Substitutions in an antibody Fv against a winged helix DNA-binding protein

The target was a winged helix DNA-binding protein from a Bacillota bacterium: MEISEAQLLKLLWAIPRLKFELLDGFWKQESARLLNKSQERTLLAVKMHGDKCMTELSKFTGVEKGSFTHIVDTLEKMDYLWRKPDVADKRKTILKLTAKGKAYVKELDAAIRKYYSDKFSVLSAAEREQFFHACNTIISLMGKILY

The starting Fv, with heavy (HC) and light (LC) chains each numbered sequentially, was: VH: EVQLVESGGGLIQPGGSLRLSCAASGLTLSDHVMSWVRQAPGKGLEWVSVIDPSGFIDYADSVKGRFTISRDNSKNTLYLQMNSLRAEDTAVYYCARLEDEDDSWGQGTLVTVSS VL: DIQMTQSPSSLSASVGDRVTITCQASQDISNWLNWYQQKPGKAPKLLIYDANDLRTGVPSRFSGSGSGTDFTFTISSLQPEDIATYYCQQDYIYPETFGQGTRLEIK

In silico complex, binder last:
Amino acid sequence: MEISEAQLLKLLWAIPRLKFELLDGFWKQESARLLNKSQERTLLAVKMHGDKCMTELSKFTGVEKGSFTHIVDTLEKMDYLWRKPDVADKRKTILKLTAKGKAYVKELDAAIRKYYSDKFSVLSAAEREQFFHACNTIISLMGKILY
Amino acid sequence: EVQLVESGGGLIQPGGSLRLSCAASGLTLSDHVMSWVRQAPGKGLEWVSVIDPSGFIDYADSVKGRFTISRDNSKNTLYLQMNSLRAEDTAVYYCARLEDEDDSWGQGTLVTVSS
Amino acid sequence: DIQMTQSPSSLSASVGDRVTITCQASQDISNWLNWYQQKPGKAPKLLIYDANDLRTGVPSRFSGSGSGTDFTFTISSLQPEDIATYYCQQDYIYPETFGQGTRLEIK
């Protein structure tokens, strides 16, 4: 089966533009928030995957393992998170948010939700549903193609 | 010892307004995530509103636009201004610090909204 | 908003029984699930946070488990002082919704 030139152009040019202009848009804004993008993405990963060990969490952030360890060290020193040995396998480390970390990441999540709610407000409810349905389809099929 | 003491409840007609107060001792309100939680007579708990140390505020949809949470750091007191009250707002209102292992609750103050 | 559904609404059990209460979230909340006990006429009291962490001073007969959408609260050997209504609560996103409660009685 042959991929058309139009389909290839959409894959190579339009999809990366979606990420750069829309999906990364939140972090392009100026903010009064204390932490940088990498630190914030790390706290969000801990929030979303609180039972995963540190090695597994690094995969969700997309950050190189050595860089991930440095980010975690910094956040621990700032009292946003701490390390706990995994009960089932004491060689693995679970990351726990402190009360300060939980408050920060809940506020961050609310700000992200507001930003994208405003961005998508130009679409009807049906158009938003269509957009996110298409996104889910891409994510599902991408898993099949890459793995 | 942390103490949270609510006041300002009472009987009010629909459409009326009340201001609830929560005086805190043993903790500094501005350092903590503080919430209002209500419980209608014989019913379950319902989260109402939050204010955190950064000043971030949020509300349950059922009260948004009618209720306003605030705090006065000089008096170490949390407030809930309730406007346009409805019969379904009838509840015991609790002031609470809902943080992990350190939850603290007041005794509650009863608000009754009835003709 | 995240809906929290507890089962059962009420139950009766004998002293010494193992009691299990379940809580289901309408979306993935990771391990951000708390369990509260409320005795008649009293304010609620936190027992368990982060799905399975016991608050300091809570007896070891209380436990929690689960992650994602399905959570379980267990009393391993029911005591007379455990008569209360139990609530789950998610604190993953605002509003931090509670389950409808489970009223526990002793036979």
């Amino acid at each position: 089966m042959e991929i058309s030139e139009a389909q290839l152009l959409k894959l190579l040019w339009a999809i990366p533009r979606l990420k750069f202009e829309l999906l990364d848009g939140f972090w392009k804004q100026e903010s009064a928030r204390l932490l940088n993008k990498s630190q914030e993405r790390t706290l969000l990963a801990v929030k979303m995957h609180g039972d995963k060990c540190m090695t597994e969490l690094s995969k969700f952030t997309g950050v190189e393992k050595g860089s991930f360890t440095h980010i975690v060290d910094t956040l621990e020193k700032m009292d946003y998170l701490w390390r706990k040995p995994d009960v089932a396998d004491k060689r693995k480390t679970i990351l726990k948010l402190t009360a300060k970390g939980k408050a920060y990441v809940k506020e961050l999540d609310a700000a992200i939700r507001k930003y994208y709610s405003d961005k998508f407000s130009v679409l009807s409810a049906a158009e938003r549903e269509q957009f996110f349905h298409a996104c889910n389809t891409i994510i599902s099929l991408m898993g099949k193609i890459l793995y | 010892e942390v103490q949270l003491v609510e006041s300002g409840g009472g009987l009010i007609q629909p459409g009326g307004s009340l201001r609830l107060s929560c005086a805190a001792s043993g903790l500094t309100l501005s350092d903590h995530v503080m919430s209002w939680v209500r419980q209608a007579p014989g019913k379950g708990l319902e989260w109402v509103s939050v204010i955190d140390p950064s000043g971030f505020i949020d509300y349950a949809d059922s009260v948004k636009g009618r209720f306003t949470i605030s705090r006065d750091n000089s008096k170490n007191t949390l407030y809930l201004q309730m406007n346009s009250l409805r019969a379904e707002d009838t509840a015991v209102y609790y002031c609470a610090r809902l943080e992990d292992e350190d939850d603290s609750w007041g005794q509650g103050t009863l608000v009754t909204v009835s003709s | 908003d995240i809906q929290m559904t507890q089962s059962p609404s009420s139950l009766s059990a004998s002293v010494g029984d193992r009691v299990t209460i379940t809580c289901q979230a309408s979306q993935d909340i990771s391990n951000w699930l708390n369990w509260y006990q409320q005795k008649p006429g009293k304010a609620p009291k936190l027992l368990i946070y982060d799905a399975n962490d016991l608050r300091t001073g809570v007896p070891s007969r209380f436990s929690g488990s689960g992650s994602g959408t399905d959570f379980t609260f267990t009393i391993s050997s029911l005591q007379p002082e455990d008569i209360a209504t139990y609530y789950c609560q998610q604190d993953y996103i605002y509003p931090e919704t509670f389950g409808q409660g489970t009223r526990l009685e002793i036979k």

All structures and binding effects here were computed, and none was measured experimentally.

When the Fv took on HC D58Y, D102L and D103H, its predicted engagement with the target was enhanced. None of the three aspartates had made a lasting contact. Tyr58, in CDR-H2, now grazed target Arg113, while the two CDR-H3 replacements stayed uninvolved and LC Asn31 stopped resting on target Gly50. These small changes did not explain the gain. The variant became the incumbent.

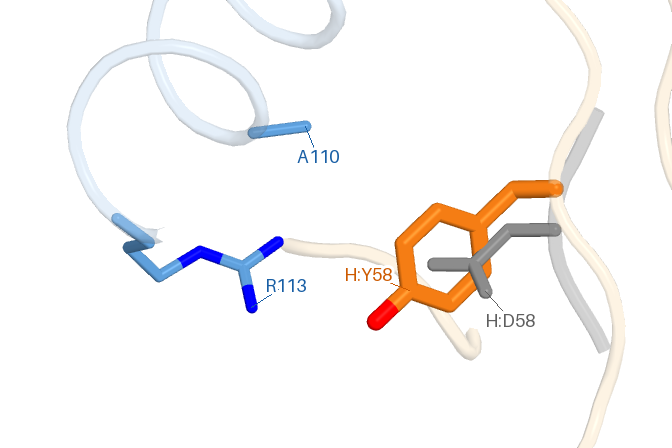
HC D58Y near target Ala110 and Arg113, with the old side chain gray, the new one orange and target residues blue. Only one of the repeated predictions is pictured each time, with dashes for its possible hydrogen bonds; the discussion ignores those that don't recur across predictions.

The LC N31H variant's modelled grip was far looser than the incumbent's. Asn31, in CDR-L1, had only brushed target Lys96, and histidine found no steady partner. The bulkier ring may have fitted poorly, but so faint a lost contact hardly accounted for the drop.

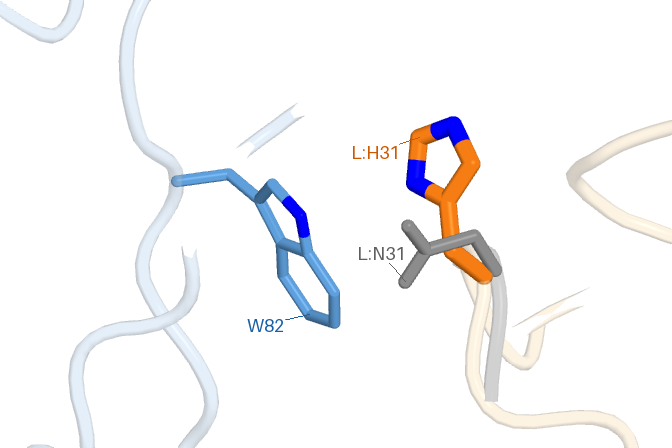
LC N31H with target Trp82, the old binder superposed on the new pose.

LC I93S had essentially no predicted effect on binding and was not kept. Isoleucine at this CDR-L3 position had skimmed target Lys47, Asp109 and Arg113. Serine still reached the last two, while HC Glu99 came away from target Ala99. The hydrophobic bulk apparently contributed little.

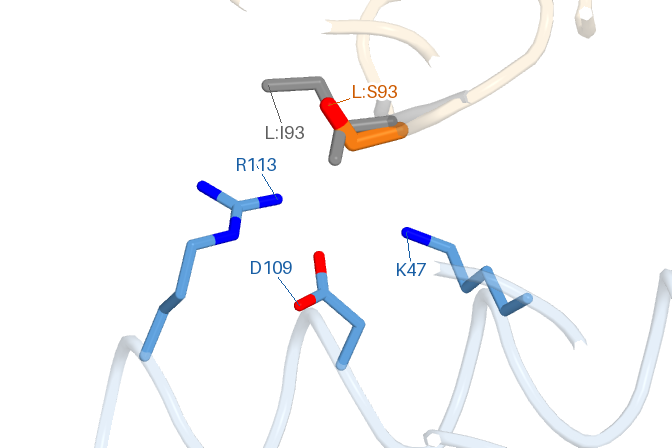
LC I93S beside target Lys47, Asp109 and Arg113.

For HC D52N with LC W32K and I93K, the computed verdict was strongly unfavorable. The complex could not be modelled reliably, so the new contacts were unknown. LC Trp32, in CDR-L1, had hydrogen-bonded to the target's Lys47 backbone and lain against its Lys47, Leu97, Lys102, Val105 and Lys106. Losing that ring and adding positive charges beside so many lysines plausibly outweighed any benefit of neutralizing HC Asp52 near target Glu107.

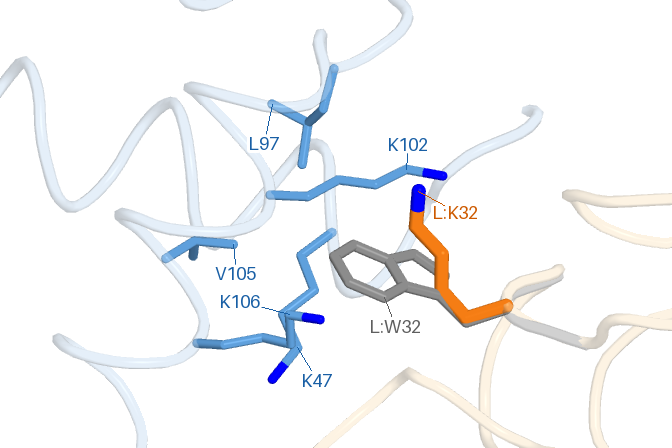
LC W32K superposed on the incumbent's pose, among target Lys47, Leu97, Lys102, Val105 and Lys106.

HC F56R with LC D50W and I93R was predicted to make a much looser binder, with no dependable placement on the target. HC Phe56 had rested against target Glu107 and Ala110, and LC Asp50, in CDR-L2, had formed salt bridges with target Lys96 and Lys102. Removing that acid and adding two arginines probably suited this basic surface badly, though no single substitution could be blamed.

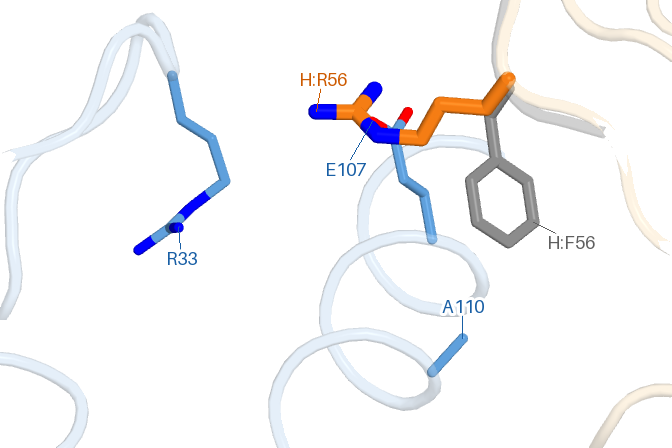
HC F56R overlaid on the incumbent's pose, with target Arg33, Glu107 and Ala110.

With HC Y58Q, predicted engagement was preserved. Glutamine gave up the tyrosine's glancing contact with target Arg113, suggesting that the contact was worth little. The incumbent retained Tyr58.

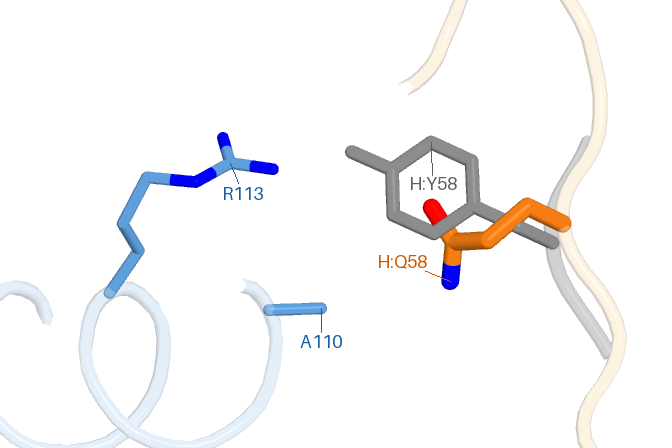
HC Y58Q near target Ala110 and Arg113.

The variant combining HC D100L with LC D91R and Y94M had a far weaker computed grip and no well-defined binding mode. HC Asp100, in CDR-H3, had lain against target Lys102 and paired with its charge. In CDR-L3, Tyr94 had leaned on target Lys106, with Asp91 just reaching it. Trading two acids for leucine and arginine presumably spoiled the charge match, although loss of the aromatic ring may also have mattered.

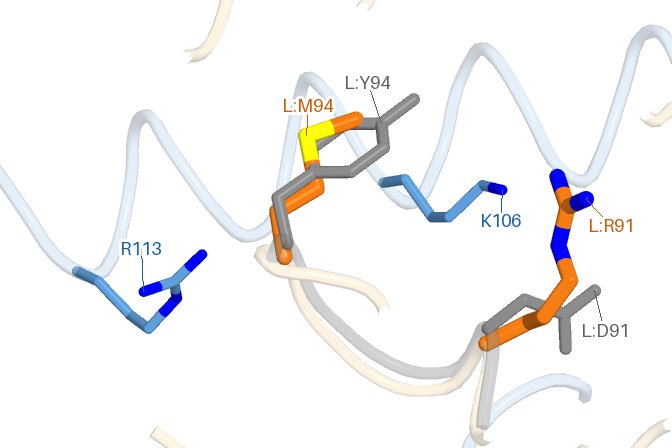
LC Y94M and D91R placed on the incumbent's pose, with target Lys106 and Arg113.

LC E96I was about neutral for predicted binding and was not adopted. Glu96, in CDR-L3, had made a salt bridge to target Lys106, which isoleucine merely grazed. However, LC Asp91 now formed its own bridge to that lysine, so one acid appeared able to cover for the other.

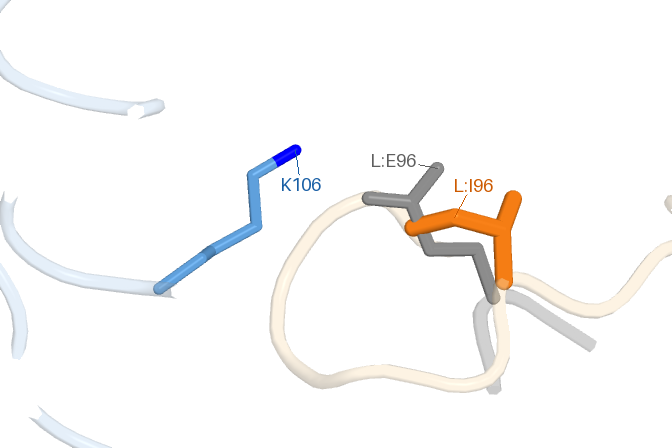
LC E96I beside target Lys106.

For LC S30N, the computed verdict was neutral, and the incumbent stood. Ser30, in CDR-L1, had hydrogen-bonded to the backbone of target Lys47, and asparagine reached that of target Met48 as well. Meanwhile LC Trp32 lost its packing against target Val105, which may have offset the added bond.

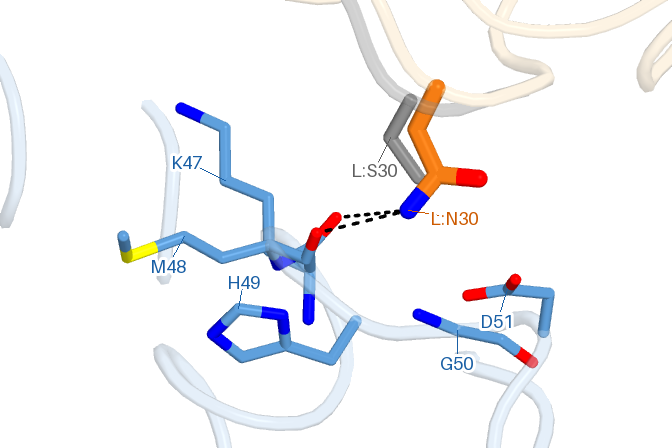
LC S30N alongside target Lys47, Met48, His49, Gly50 and Asp51.

HC F56D and Y58D with LC Y94D were expected to make a far looser binder, and no trustworthy complex emerged. HC Phe56 had covered target Glu107 and Ala110, and LC Tyr94 had lain against target Lys106, whereas HC Tyr58 was peripheral. Aspartate offers little packing surface, and at HC 56 it could have repelled target Glu107. Extra negative charge was apparently no substitute for aromatic contact, even on a lysine-rich site.

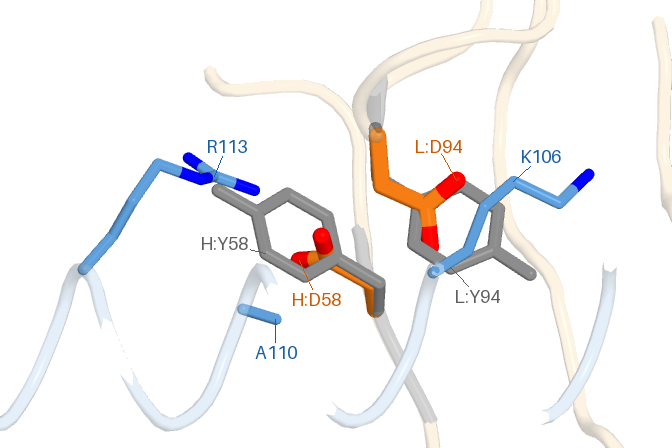
LC Y94D and HC Y58D superposed on the incumbent's pose, with target Lys106, Ala110 and Arg113.

When the Fv took on HC Y58D alone, predicted engagement was preserved, and the incumbent was kept. The light touch on target Arg113 disappeared, as did the bond from LC Ser30 to the target's Lys47 backbone. In exchange, LC Ser67 hydrogen-bonded to target Asp51 and LC Tyr92 settled against target Met48. Since this restored the starting residue, the first variant's gain probably owed more to HC D102L, D103H or both.

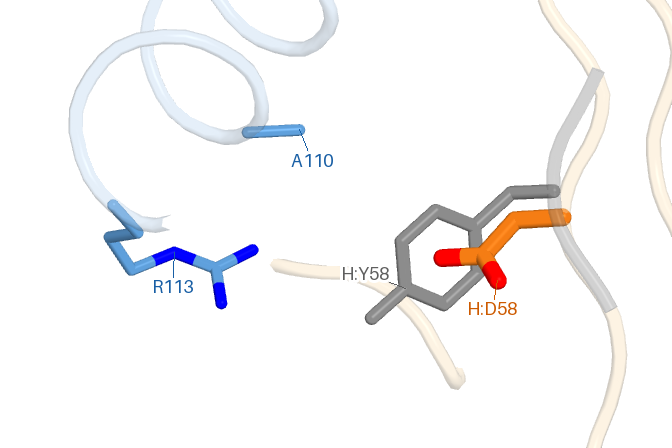
HC Y58D near target Ala110 and Arg113.

With LC W32F, D53A and Y92D, the modelled grip was much looser and the bound geometry uncertain. Phenylalanine is smaller than tryptophan and lacks its ring NH for hydrogen bonding. Alanine could not keep the salt bridge from LC Asp53 to target Lys96, and aspartate removed the LC Tyr92 ring that had flanked target Lys47. Any of these losses could have contributed.

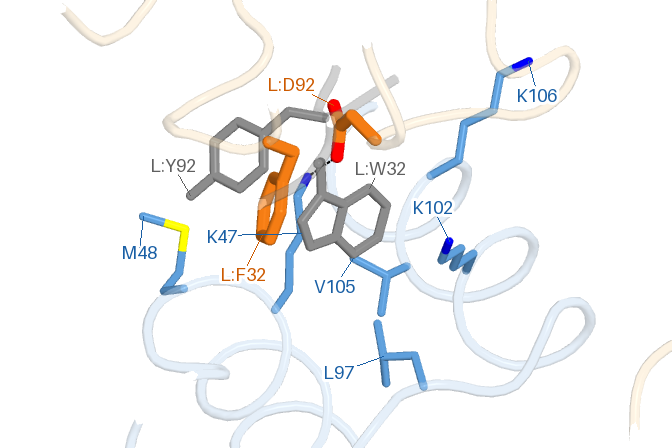
LC W32F and Y92D with target Lys47, Met48, Leu97, Lys102, Val105 and Lys106.

HC E99M with LC W32D and Y94E was predicted to be highly unfavorable, leaving no clear docking arrangement. HC Glu99 had rested on target Ala99, and both LC aromatics had contacted target Lys106. Lysine carries a long hydrocarbon stem beneath its charge, and the acids probably could not cover it as the rings had, though the substitutions were not tested separately.

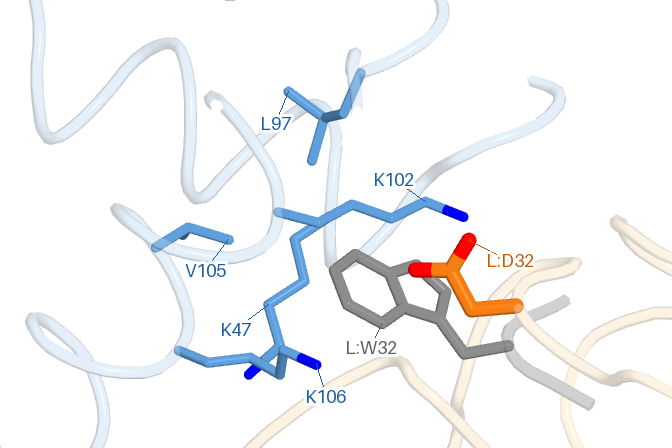
LC W32D overlaid on the incumbent's pose, among target Lys47, Leu97, Lys102, Val105 and Lys106.

For HC D52A, the computed verdict was favorable. Asp52, in CDR-H2, had held its carboxylate close to that of target Glu107, whereas alanine made only slight contact with the same residue. The gain most likely came from relieving charge repulsion. This variant became the incumbent.

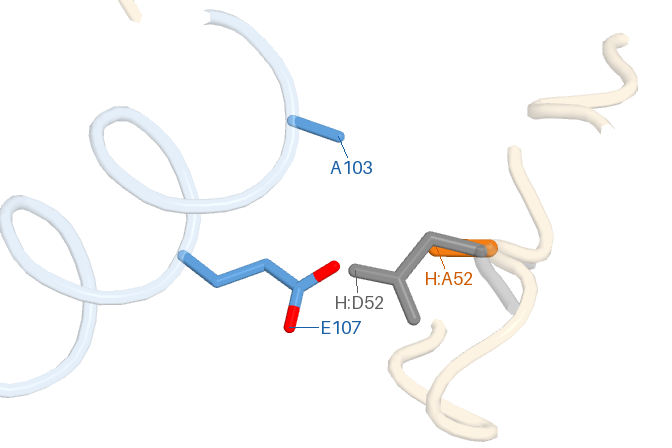
HC D52A beside target Ala103 and Glu107.

The best design thus carried HC D52A, D58Y, D102L and D103H, with LC unchanged. Its interface was modelled with confidence, and its predicted binding was far better than the starting Fv's.

Its sequence was: VH: EVQLVESGGGLIQPGGSLRLSCAASGLTLSDHVMSWVRQAPGKGLEWVSVIAPSGFIYYADSVKGRFTISRDNSKNTLYLQMNSLRAEDTAVYYCARLEDELHSWGQGTLVTVSS VL: DIQMTQSPSSLSASVGDRVTITCQASQDISNWLNWYQQKPGKAPKLLIYDANDLRTGVPSRFSGSGSGTDFTFTISSLQPEDIATYYCQQDYIYPETFGQGTRLEIK

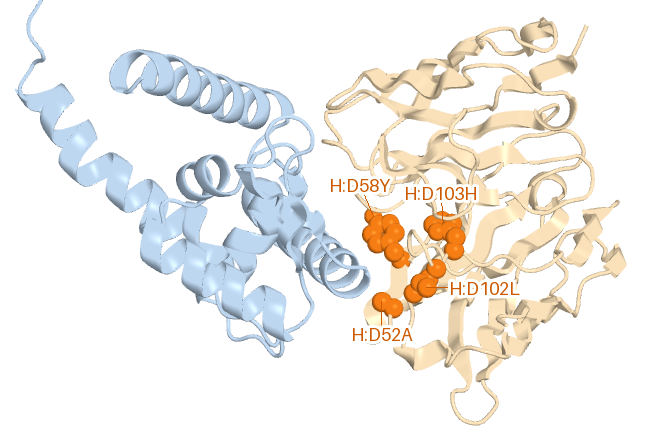
The final complex, with the target pale blue, the binder pale orange and side chains differing from the start as orange spheres.

Overall, the predictions favored a binder that met the target's lysines with both rings and acids. LC Trp32 made the broadest contact, with LC Tyr92 on target Lys47 and LC Tyr94 on target Lys106. LC Asp50 and Asp53 and HC Asp100 between them paired with target Lys84, Lys96 and Lys102, while an acid at either LC 96 or 91 seemed sufficient for target Lys106. Around target Glu107, the preference was for neutral side chains: HC Phe56 for packing, HC Ser54 for a hydrogen bond and a small residue at HC 52.

HC 58 and LC 30 and 93 tolerated the single substitutions tried. The predictions argued against histidine at LC 31 and an acid at HC 52. Less certainly, because those substitutions came in groups, they also argued against stripping out the interface aromatics or bringing positive charge to the target's lysines.